An isoleucine on one helix of the target, a zinc-binding protein from Methanosarcina, lay amid the nanobody's starting footprint, with a leucine, an alanine and an arginine nearby on the same helix. All structures and binding changes here were computed, not observed.

Target sequence: MPESKSSSSDGTVLIFPCAGATNLGQLSTRLGIEMENRGLGTFKCTSGIGSQRSDFLIAAARCDKIIAIDGCDFNCSMKMLRRAGFEADRHIILTRELGMKLNRELNVPDTLLSESIEKLADKL

Starting nanobody (VHH): QVQLVETGGGLVQPGGSLRLSCTASGFTIKTHVLTWYRQAPGKQRELVAVISKDSKKINYTDSVRGRFTISRDNTKNMVYLQMNSLKPEDTAVYYCNVGELDSWGQGTQVTVSS

In silico complex, binder last:
């Protein structure tokens, strides 16, 4: 009796990456996708919060936990959430957590994604 | 028989105030996200305010932020919208809802005119 598809997308955990135009901004998106693939939450379009889409705002109000992933200290994801009246239960800043600097390498290597997931496991 | 009934609308001058009420029946609001929407003539229905079940997460559309306040009373099974500093552009039919339910009540008309 596989109800498997509905349960894998039933995250009470929503994940909002910044999706910025840097190596770690792109990594934030890749992490959100990988977390969803692993059943750790539902990847959400952060710009839907910033643009005040009703379905995204209602989902954020309903969920049990919000994870914001920012590539750097500018905190675009967290700022969009806060403007909409939400705090994140977990706020991950990739420059700080990974000890990495920003650059324009937009194609995130699979090895960086894998290493990042392992290092961040306790924060998720 | 889930029903949501909006009341409290009326005609008011610019700068005035109104308090809208929404009475829920057939279910308890305690476990639900509650919303107010509005629809002006010829426009699509738009979200005005959202309140989480514990009232700790509240969102307002930009045009009403600072002027409108959503609140809930779980013991009376009611949700409210306090509207202050009303403007003509606030003229609309206002609806309460449970999250983003497809079924709507009749709403309550708010008209802001001199």
């Amino acid at each position: 009796m596989p109800e498997s598809k509905s349960s894998s997308s039933d995250g009470t955990v929503l994940i909002f990456p910044c999706a910025g135009a840097t190596n770690l901004g792109q990594l934030s998106t890749r992490l959100g996708i990988e977390m969803e693939n692993r059943g750790l939450g539902t990847f959400k379009c952060t710009s839907g919060i910033g643009s005040q889409r009703s379905d995204f705002l209602i989902a954020a109000a309903r969920c049990d936990k919000i994870i914001a992933i920012d590539g750097c200290d500018f905190n675009c994801s967290m700022k969009m959430l806060r403007r909409a009246g939400f705090e994140a239960d977990r706020h991950i800043i990739l420059t700080r957590e990974l000890g990495m600097k920003l650059n324009r390498e937009l194609n995130v290597p699979d090895t960086l994604l894998s290493e990042s997931i392992e290092k961040l496991a306790d924060k998720l | 028989q889930v029903q949501l009934v909006e009341t409290g609308g009326g005609l008011v001058q610019p700068g005035g105030s109104l308090r809208l009420s929404c009475t829920a029946s057939g279910f308890t609001i305690k476990t639900h996200v509650l919303t107010w929407y509005r629809q002006a003539p010829g426009k699509q229905r738009e979200l005005v305010a959202v309140i989480s079940k514990d009232s700790k997460k509240i969102n307002y559309t930009d045009s009403v932020r600072g002027r409108f306040t959503i609140s809930r009373d779980n013991t009376k099974n009611m949700v409210y919208l306090q509207m202050n500093s009303l403007k003509p552009e606030d003229t609309a039919v206002y609806y309460c809802n449970v999250g983003e339910l497809d079924s709507w009540g009749q709403g309550t008309q708010v008209t802001v005119s001199s």

Numbering runs sequentially along each chain rather than following an antibody scheme. Every mutation was made in the nanobody, on the current lead, which at first was the starting design.

## Trial 1: T35S

T35S removed a methyl group from CDR1 Thr35, which rested against the target's Ile58. Binding-wise, the variant was predicted to be severely impaired, and it was dropped. It had no reliable pose, but the methyl may have supplied important hydrophobic contact with Ile58.

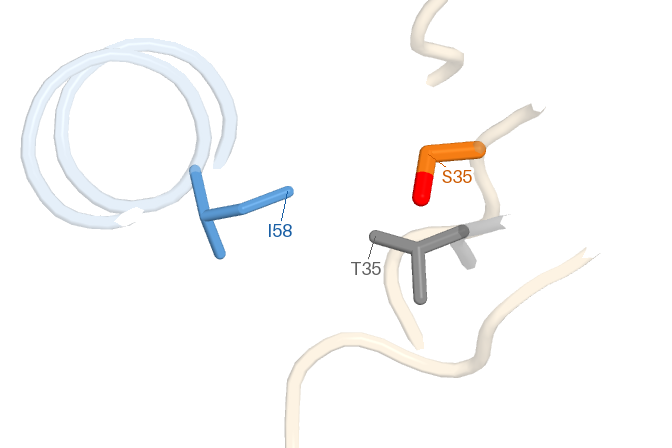
T35S beside target Ile58, with the old side chain in gray, the new one in orange and the target in blue. Dashes in these pictures mark polar contacts in a single prediction; the text goes by what most predictions agree on, which may be fewer bonds.

## Trial 2: V50Y

V50Y put an aromatic ring in place of CDR2 Val50, which grazed the target's Ile58 and Ala61. My guess from the prediction was that it weakened binding greatly, so it was not kept. The complex could not be modelled with confidence. Tyrosine was probably too large for the space against the helix.

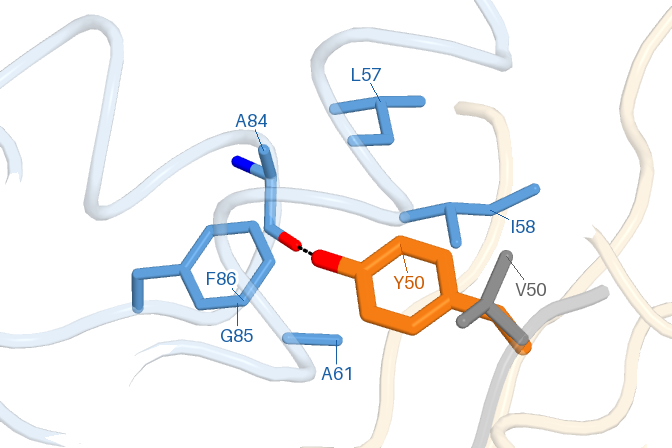
V50Y with target Leu57, Ile58, Ala61 and Phe86.

## Trial 3: E100N

E100N shortened and neutralized CDR3 Glu100, which hydrogen-bonded to the target's Ser54 and lay against Asp55 and Ile58. Predicted affinity stayed about level, and the current lead stood. Asn100 only brushed the target's Ile58 and Arg62. Either the glutamate's contacts were worth little, or removing a negative charge beside Asp55 offset their loss.

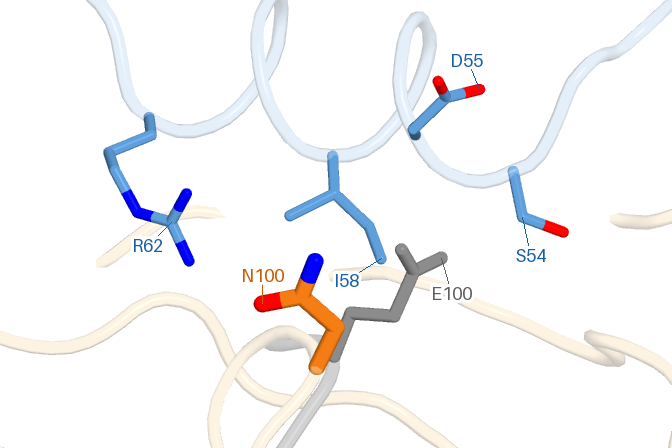
E100N with target Ser54, Asp55, Ile58 and Arg62.

## Trial 4: G99I

G99I added a branched side chain at CDR3 Gly99, which made only faint contact with the target's Ile58 and Arg62. With it, the modelled association seemed to deteriorate sharply, and the mutation was discarded. No trustworthy pose emerged. The loop may have needed glycine's smallness or backbone freedom to approach the helix.

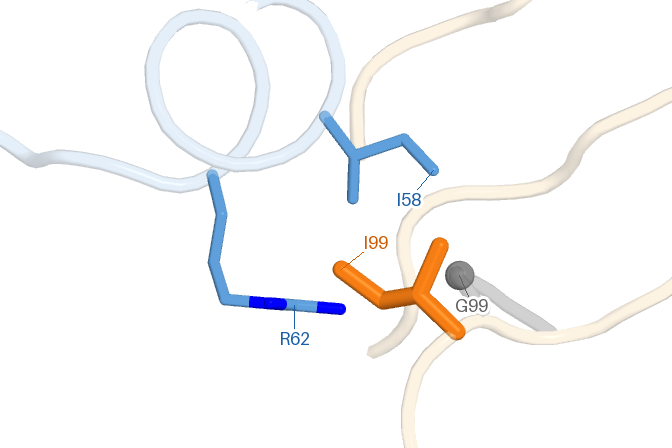
G99I laid onto the earlier design's pose, with target Ile58 and Arg62.

## Trial 5: V33I

V33I added one carbon to CDR1 Val33, which sat against the target's Ala61 and Arg62. The variant was computed to be strongly affinity-lowering and was set aside. Its placement was uncertain, though so large a penalty for so small a change suggested a close fit around the valine.

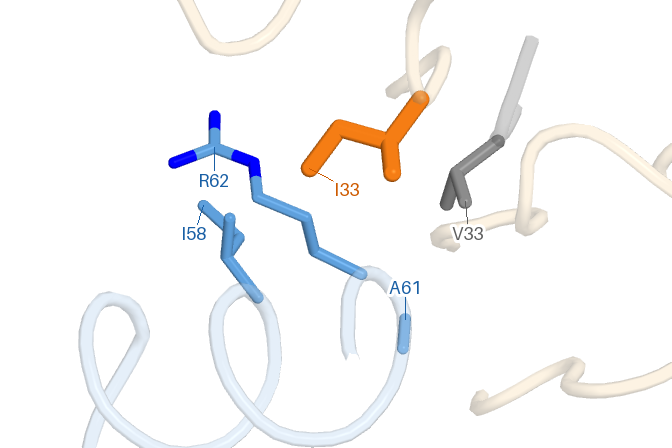
V33I with target Ile58, Ala61 and Arg62.

## Trial 6: H32Y

H32Y replaced CDR1 His32, which had no persistent contact with the target. Carrying it, the binder was expected to attach less firmly, and the current lead was retained. The pose was unreliable and the contacts offered no explanation. An indirect effect on the shape of CDR1 was possible.

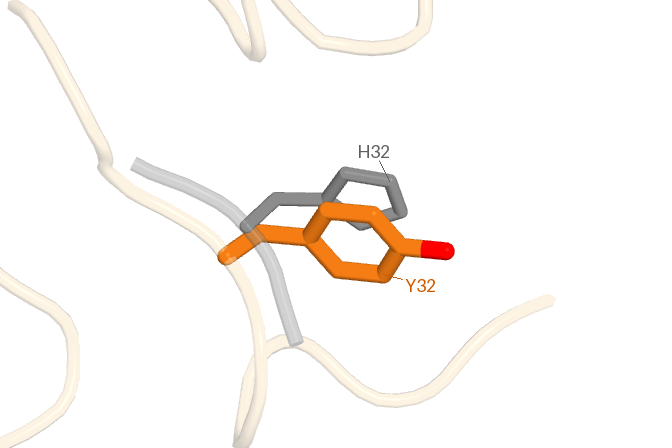
H32Y, with no target residue close enough to draw.

## Trial 7: K57R

K57R exchanged one positive side chain for another in CDR2. Lys57 hydrogen-bonded to the backbone of the target's Ala60 and Cys63 and lay against Ala61 and Phe86. Binding-wise, the variant was predicted to be improved, and it became the current lead.

Arg57 kept those contacts, added packing against the target's Cys63 and Ile66, and formed a salt bridge with Asp89. Its broad guanidinium group, with several hydrogen-bond donors, probably let it serve backbone and carboxylate at once. Elsewhere, the binder's Glu100 left the target's Asp55 and formed a salt bridge with Arg62.

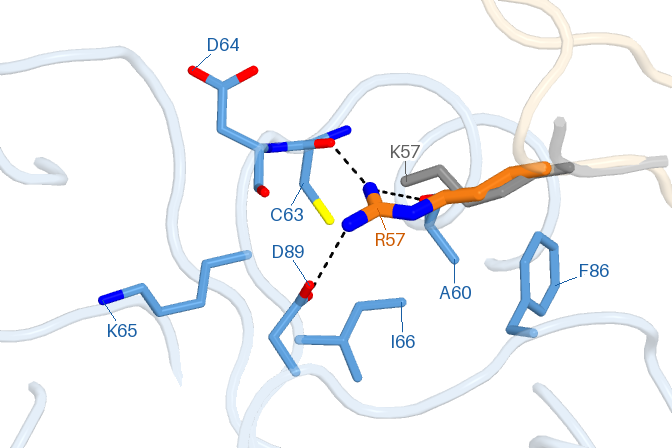
K57R with target Ala60, Cys63, Ile66, Phe86 and Asp89.

## Trial 8: I58F

I58F enlarged the binder's own Ile58, a CDR2 residue that skimmed the target's Ala84 and Gly85. My reading of the prediction was that it weakened binding drastically, and it went no further. No dependable pose was found. Such light contacts did not explain the loss, but the ring may have disturbed the strand carrying the binder's Arg57 and Asn59.

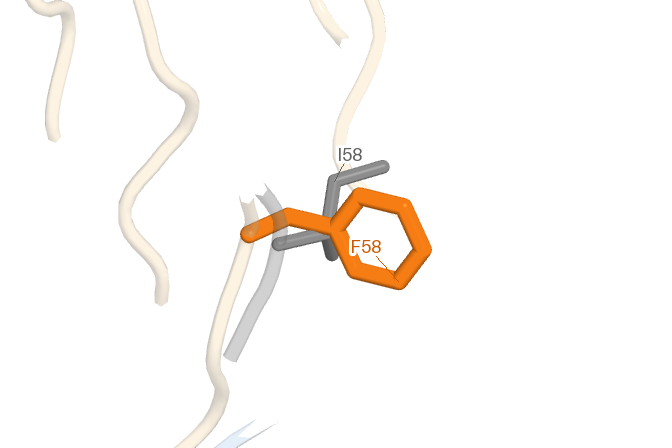
I58F, with no target residue near enough to show.

## Trial 9: V33I

V33I was tried again, now alongside Arg57, with Val33 still against the target's Ala61 and Arg62. Predicted affinity was greatly diminished versus the current lead, which stayed in place.

This time a pose was obtained. Ile33 touched the target's Ile58 and Arg62 but no longer Ala61. The binder's Val50 now met Ala61, and its Asp62 met the target's Gln52. The extra carbon apparently shifted how the helix sat, and the new contacts did not compensate.

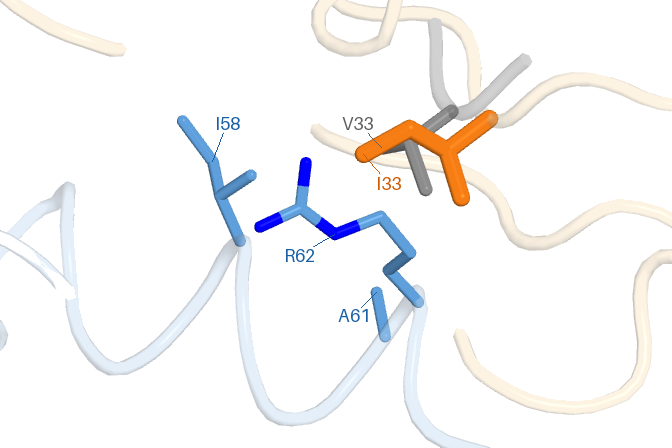
V33I in the Arg57 design, with target Ile58, Ala61 and Arg62.

## Trial 10: S52T

S52T added a methyl group to CDR2 Ser52, which nestled against the target's Ala61. With it, the computed association seemed to deteriorate badly, and it was rejected. The model could not place the variant convincingly. There may have been no room for a branch so near Ala61.

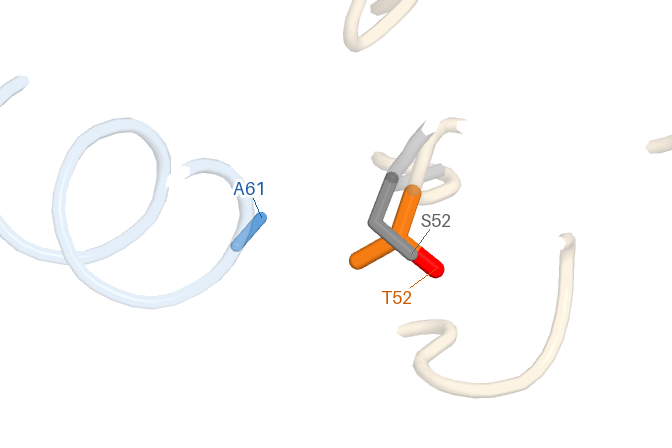
S52T beside target Ala61.

## Trial 11: S52F

S52F put a much larger, nonpolar side chain at the same contact between Ser52 and the target's Ala61. This variant was predicted to be strongly affinity-lowering and was left behind. Its pose was also doubtful. Both substitutions pointed to a size limit, although only this one also removed the hydroxyl.

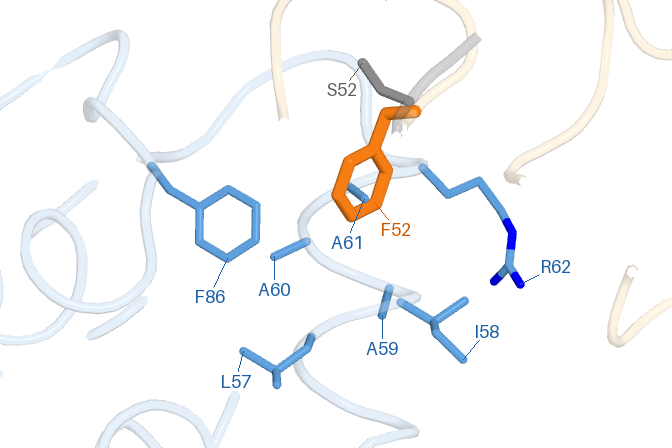
S52F laid onto the earlier design's pose, with target residues Leu57 to Arg62 and Phe86.

## Trial 12: E100D

E100D shortened CDR3 Glu100 by one methylene. In the current lead, the glutamate lay along the target's Arg62 and formed a salt bridge with it. Carrying E100D, the binder was expected to attach more firmly, so the variant took over as the current lead.

Asp100 rested against the target's Ile58, without the salt bridge, and the contacts alone did not explain the gain. Similarly sized asparagine had made little difference, albeit before K57R. Shortness and negative charge may therefore have helped together, fitting the helix while staying near the positive Arg62.

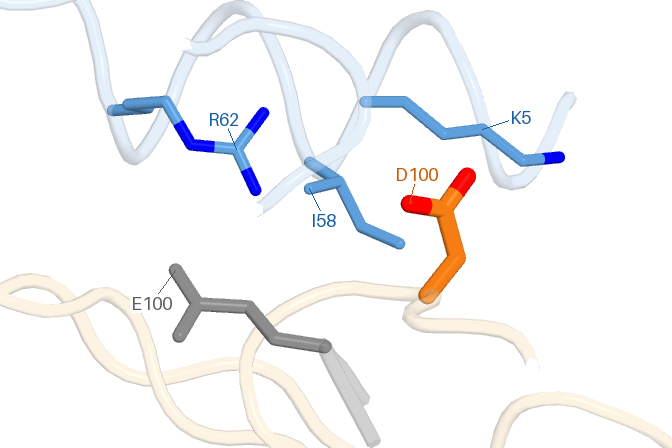
E100D with target Lys5, Ile58 and Arg62.

## Trial 13: R57N

R57N put a short, neutral side chain in place of CDR2 Arg57. The arginine hydrogen-bonded to the backbone of the target's Ala60 and Cys63, touched Ala61, Ile66 and Phe86, and paired with Asp89. Binding-wise, the variant was predicted to be heavily impaired and was not adopted. No credible pose resulted. Asparagine presumably lacked the reach and charge that lysine and arginine shared.

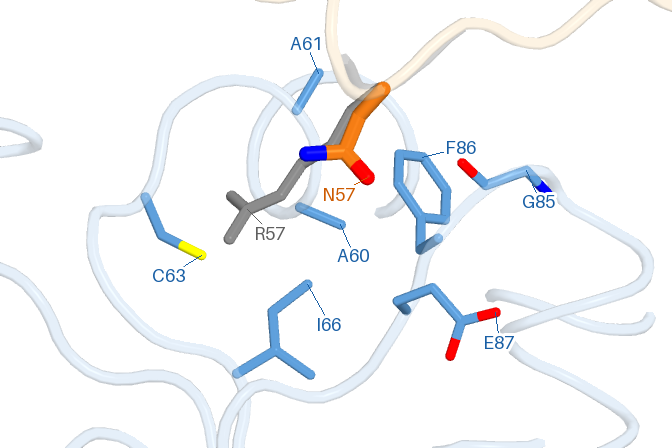
R57N laid onto the earlier design's pose, with target Ala60, Ala61, Cys63, Ile66 and Phe86.

## Trial 14: G99E

G99E introduced an acid at CDR3 Gly99, still in slight contact with the target's Ile58 and Arg62. My guess from the model was that it weakened binding, and glycine stayed.

Glu99 packed against both residues, formed a salt bridge with Arg62, and hydrogen-bonded through its backbone to the target's Lys5. The binder's Leu101 reached the target's Pro2, but Asp100 lost its contact with Ile58. As with isoleucine, a side chain here probably displaced the loop, and the new interactions may have recovered only part of the cost.

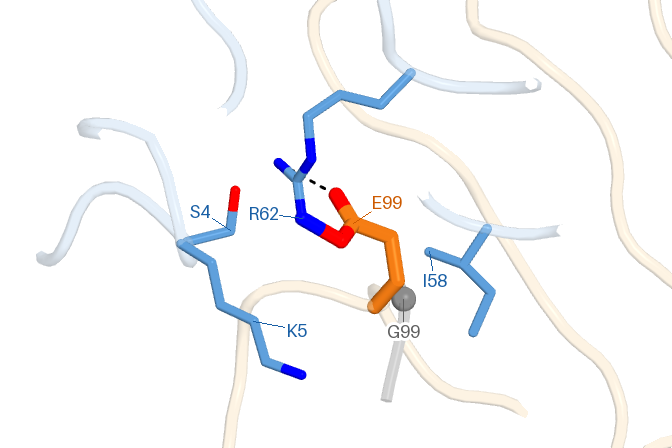
G99E with target Ser4, Lys5, Ile58 and Arg62.

## Trial 15: K56E

K56E reversed the charge of CDR2 Lys56, which only just reached the target's Gly85. Computed affinity fell far below that of the current lead, and lysine was kept. Glu56 made the same marginal contact, so the contacts gave no reason. Longer-range repulsion from target acids such as Asp89 was one possibility.

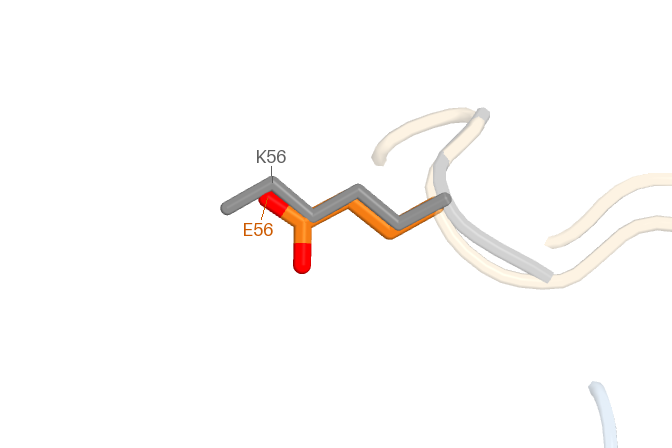
K56E, with no target residue within drawing distance.

## Trial 16: K53R

K53R replaced CDR2 Lys53, which lightly touched the target's Asp64. With it, the predicted association seemed to hold, and the current lead was unchanged. Arg53 formed a salt bridge with Asp64 and hydrogen-bonded to the backbone of the target's Arg62. The cost of shedding water and fixing a flexible side chain may have cancelled the benefit.

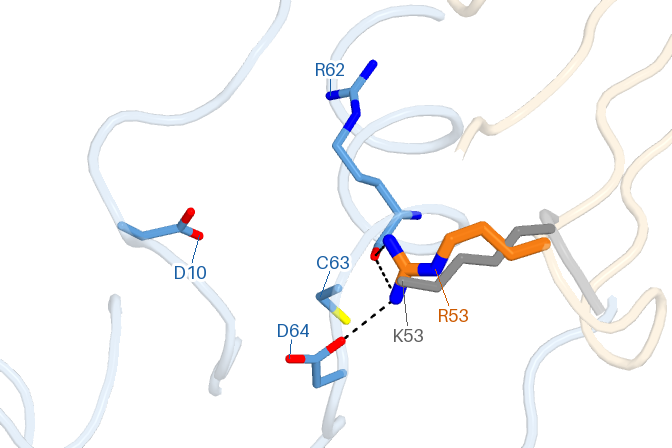
K53R with target Arg62, Cys63 and Asp64.

## The final design

The best design carried K57R/E100D. It was predicted to bind far better than the starting nanobody, with moderate confidence in the modelled interface.

Final sequence: QVQLVETGGGLVQPGGSLRLSCTASGFTIKTHVLTWYRQAPGKQRELVAVISKDSKRINYTDSVRGRFTISRDNTKNMVYLQMNSLKPEDTAVYYCNVGDLDSWGQGTQVTVSS

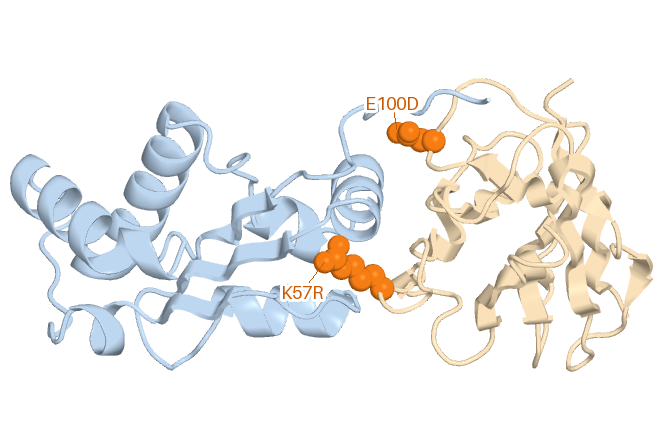
The final complex, with the target in pale blue, the binder in pale orange and the K57R/E100D side chains as orange spheres.

## What the predictions favored

The predictions favored compact binder side chains against the target helix: Thr35 and Val50 at Ile58, Val33 at Ala61 and Arg62, and Ser52 at Ala61, with glycine kept at 99. Binder position 57 called for a long, positive hydrogen-bond donor, with arginine the best of those tried, reaching the target's Ala60 and Cys63 backbone and Asp89. At binder position 100, a short acid beside the target's Ile58 was preferred.

Other binder residues completed the interface but were never varied. Leu47 lay against the target's Ser54 and Leu57, Asn59 hydrogen-bonded to Gln52 and the Ala84 backbone, the Tyr60 backbone bonded to Gln52, and Val2 touched Met1.

The predictions argued against added bulk at binder positions 33, 50, 52 and 99, trimming Thr35 or Arg57, an acid at 56, and the larger aromatic residues tried at 32 and 58. An added salt bridge was not enough by itself, as those at 53 and 99 brought no predicted gain.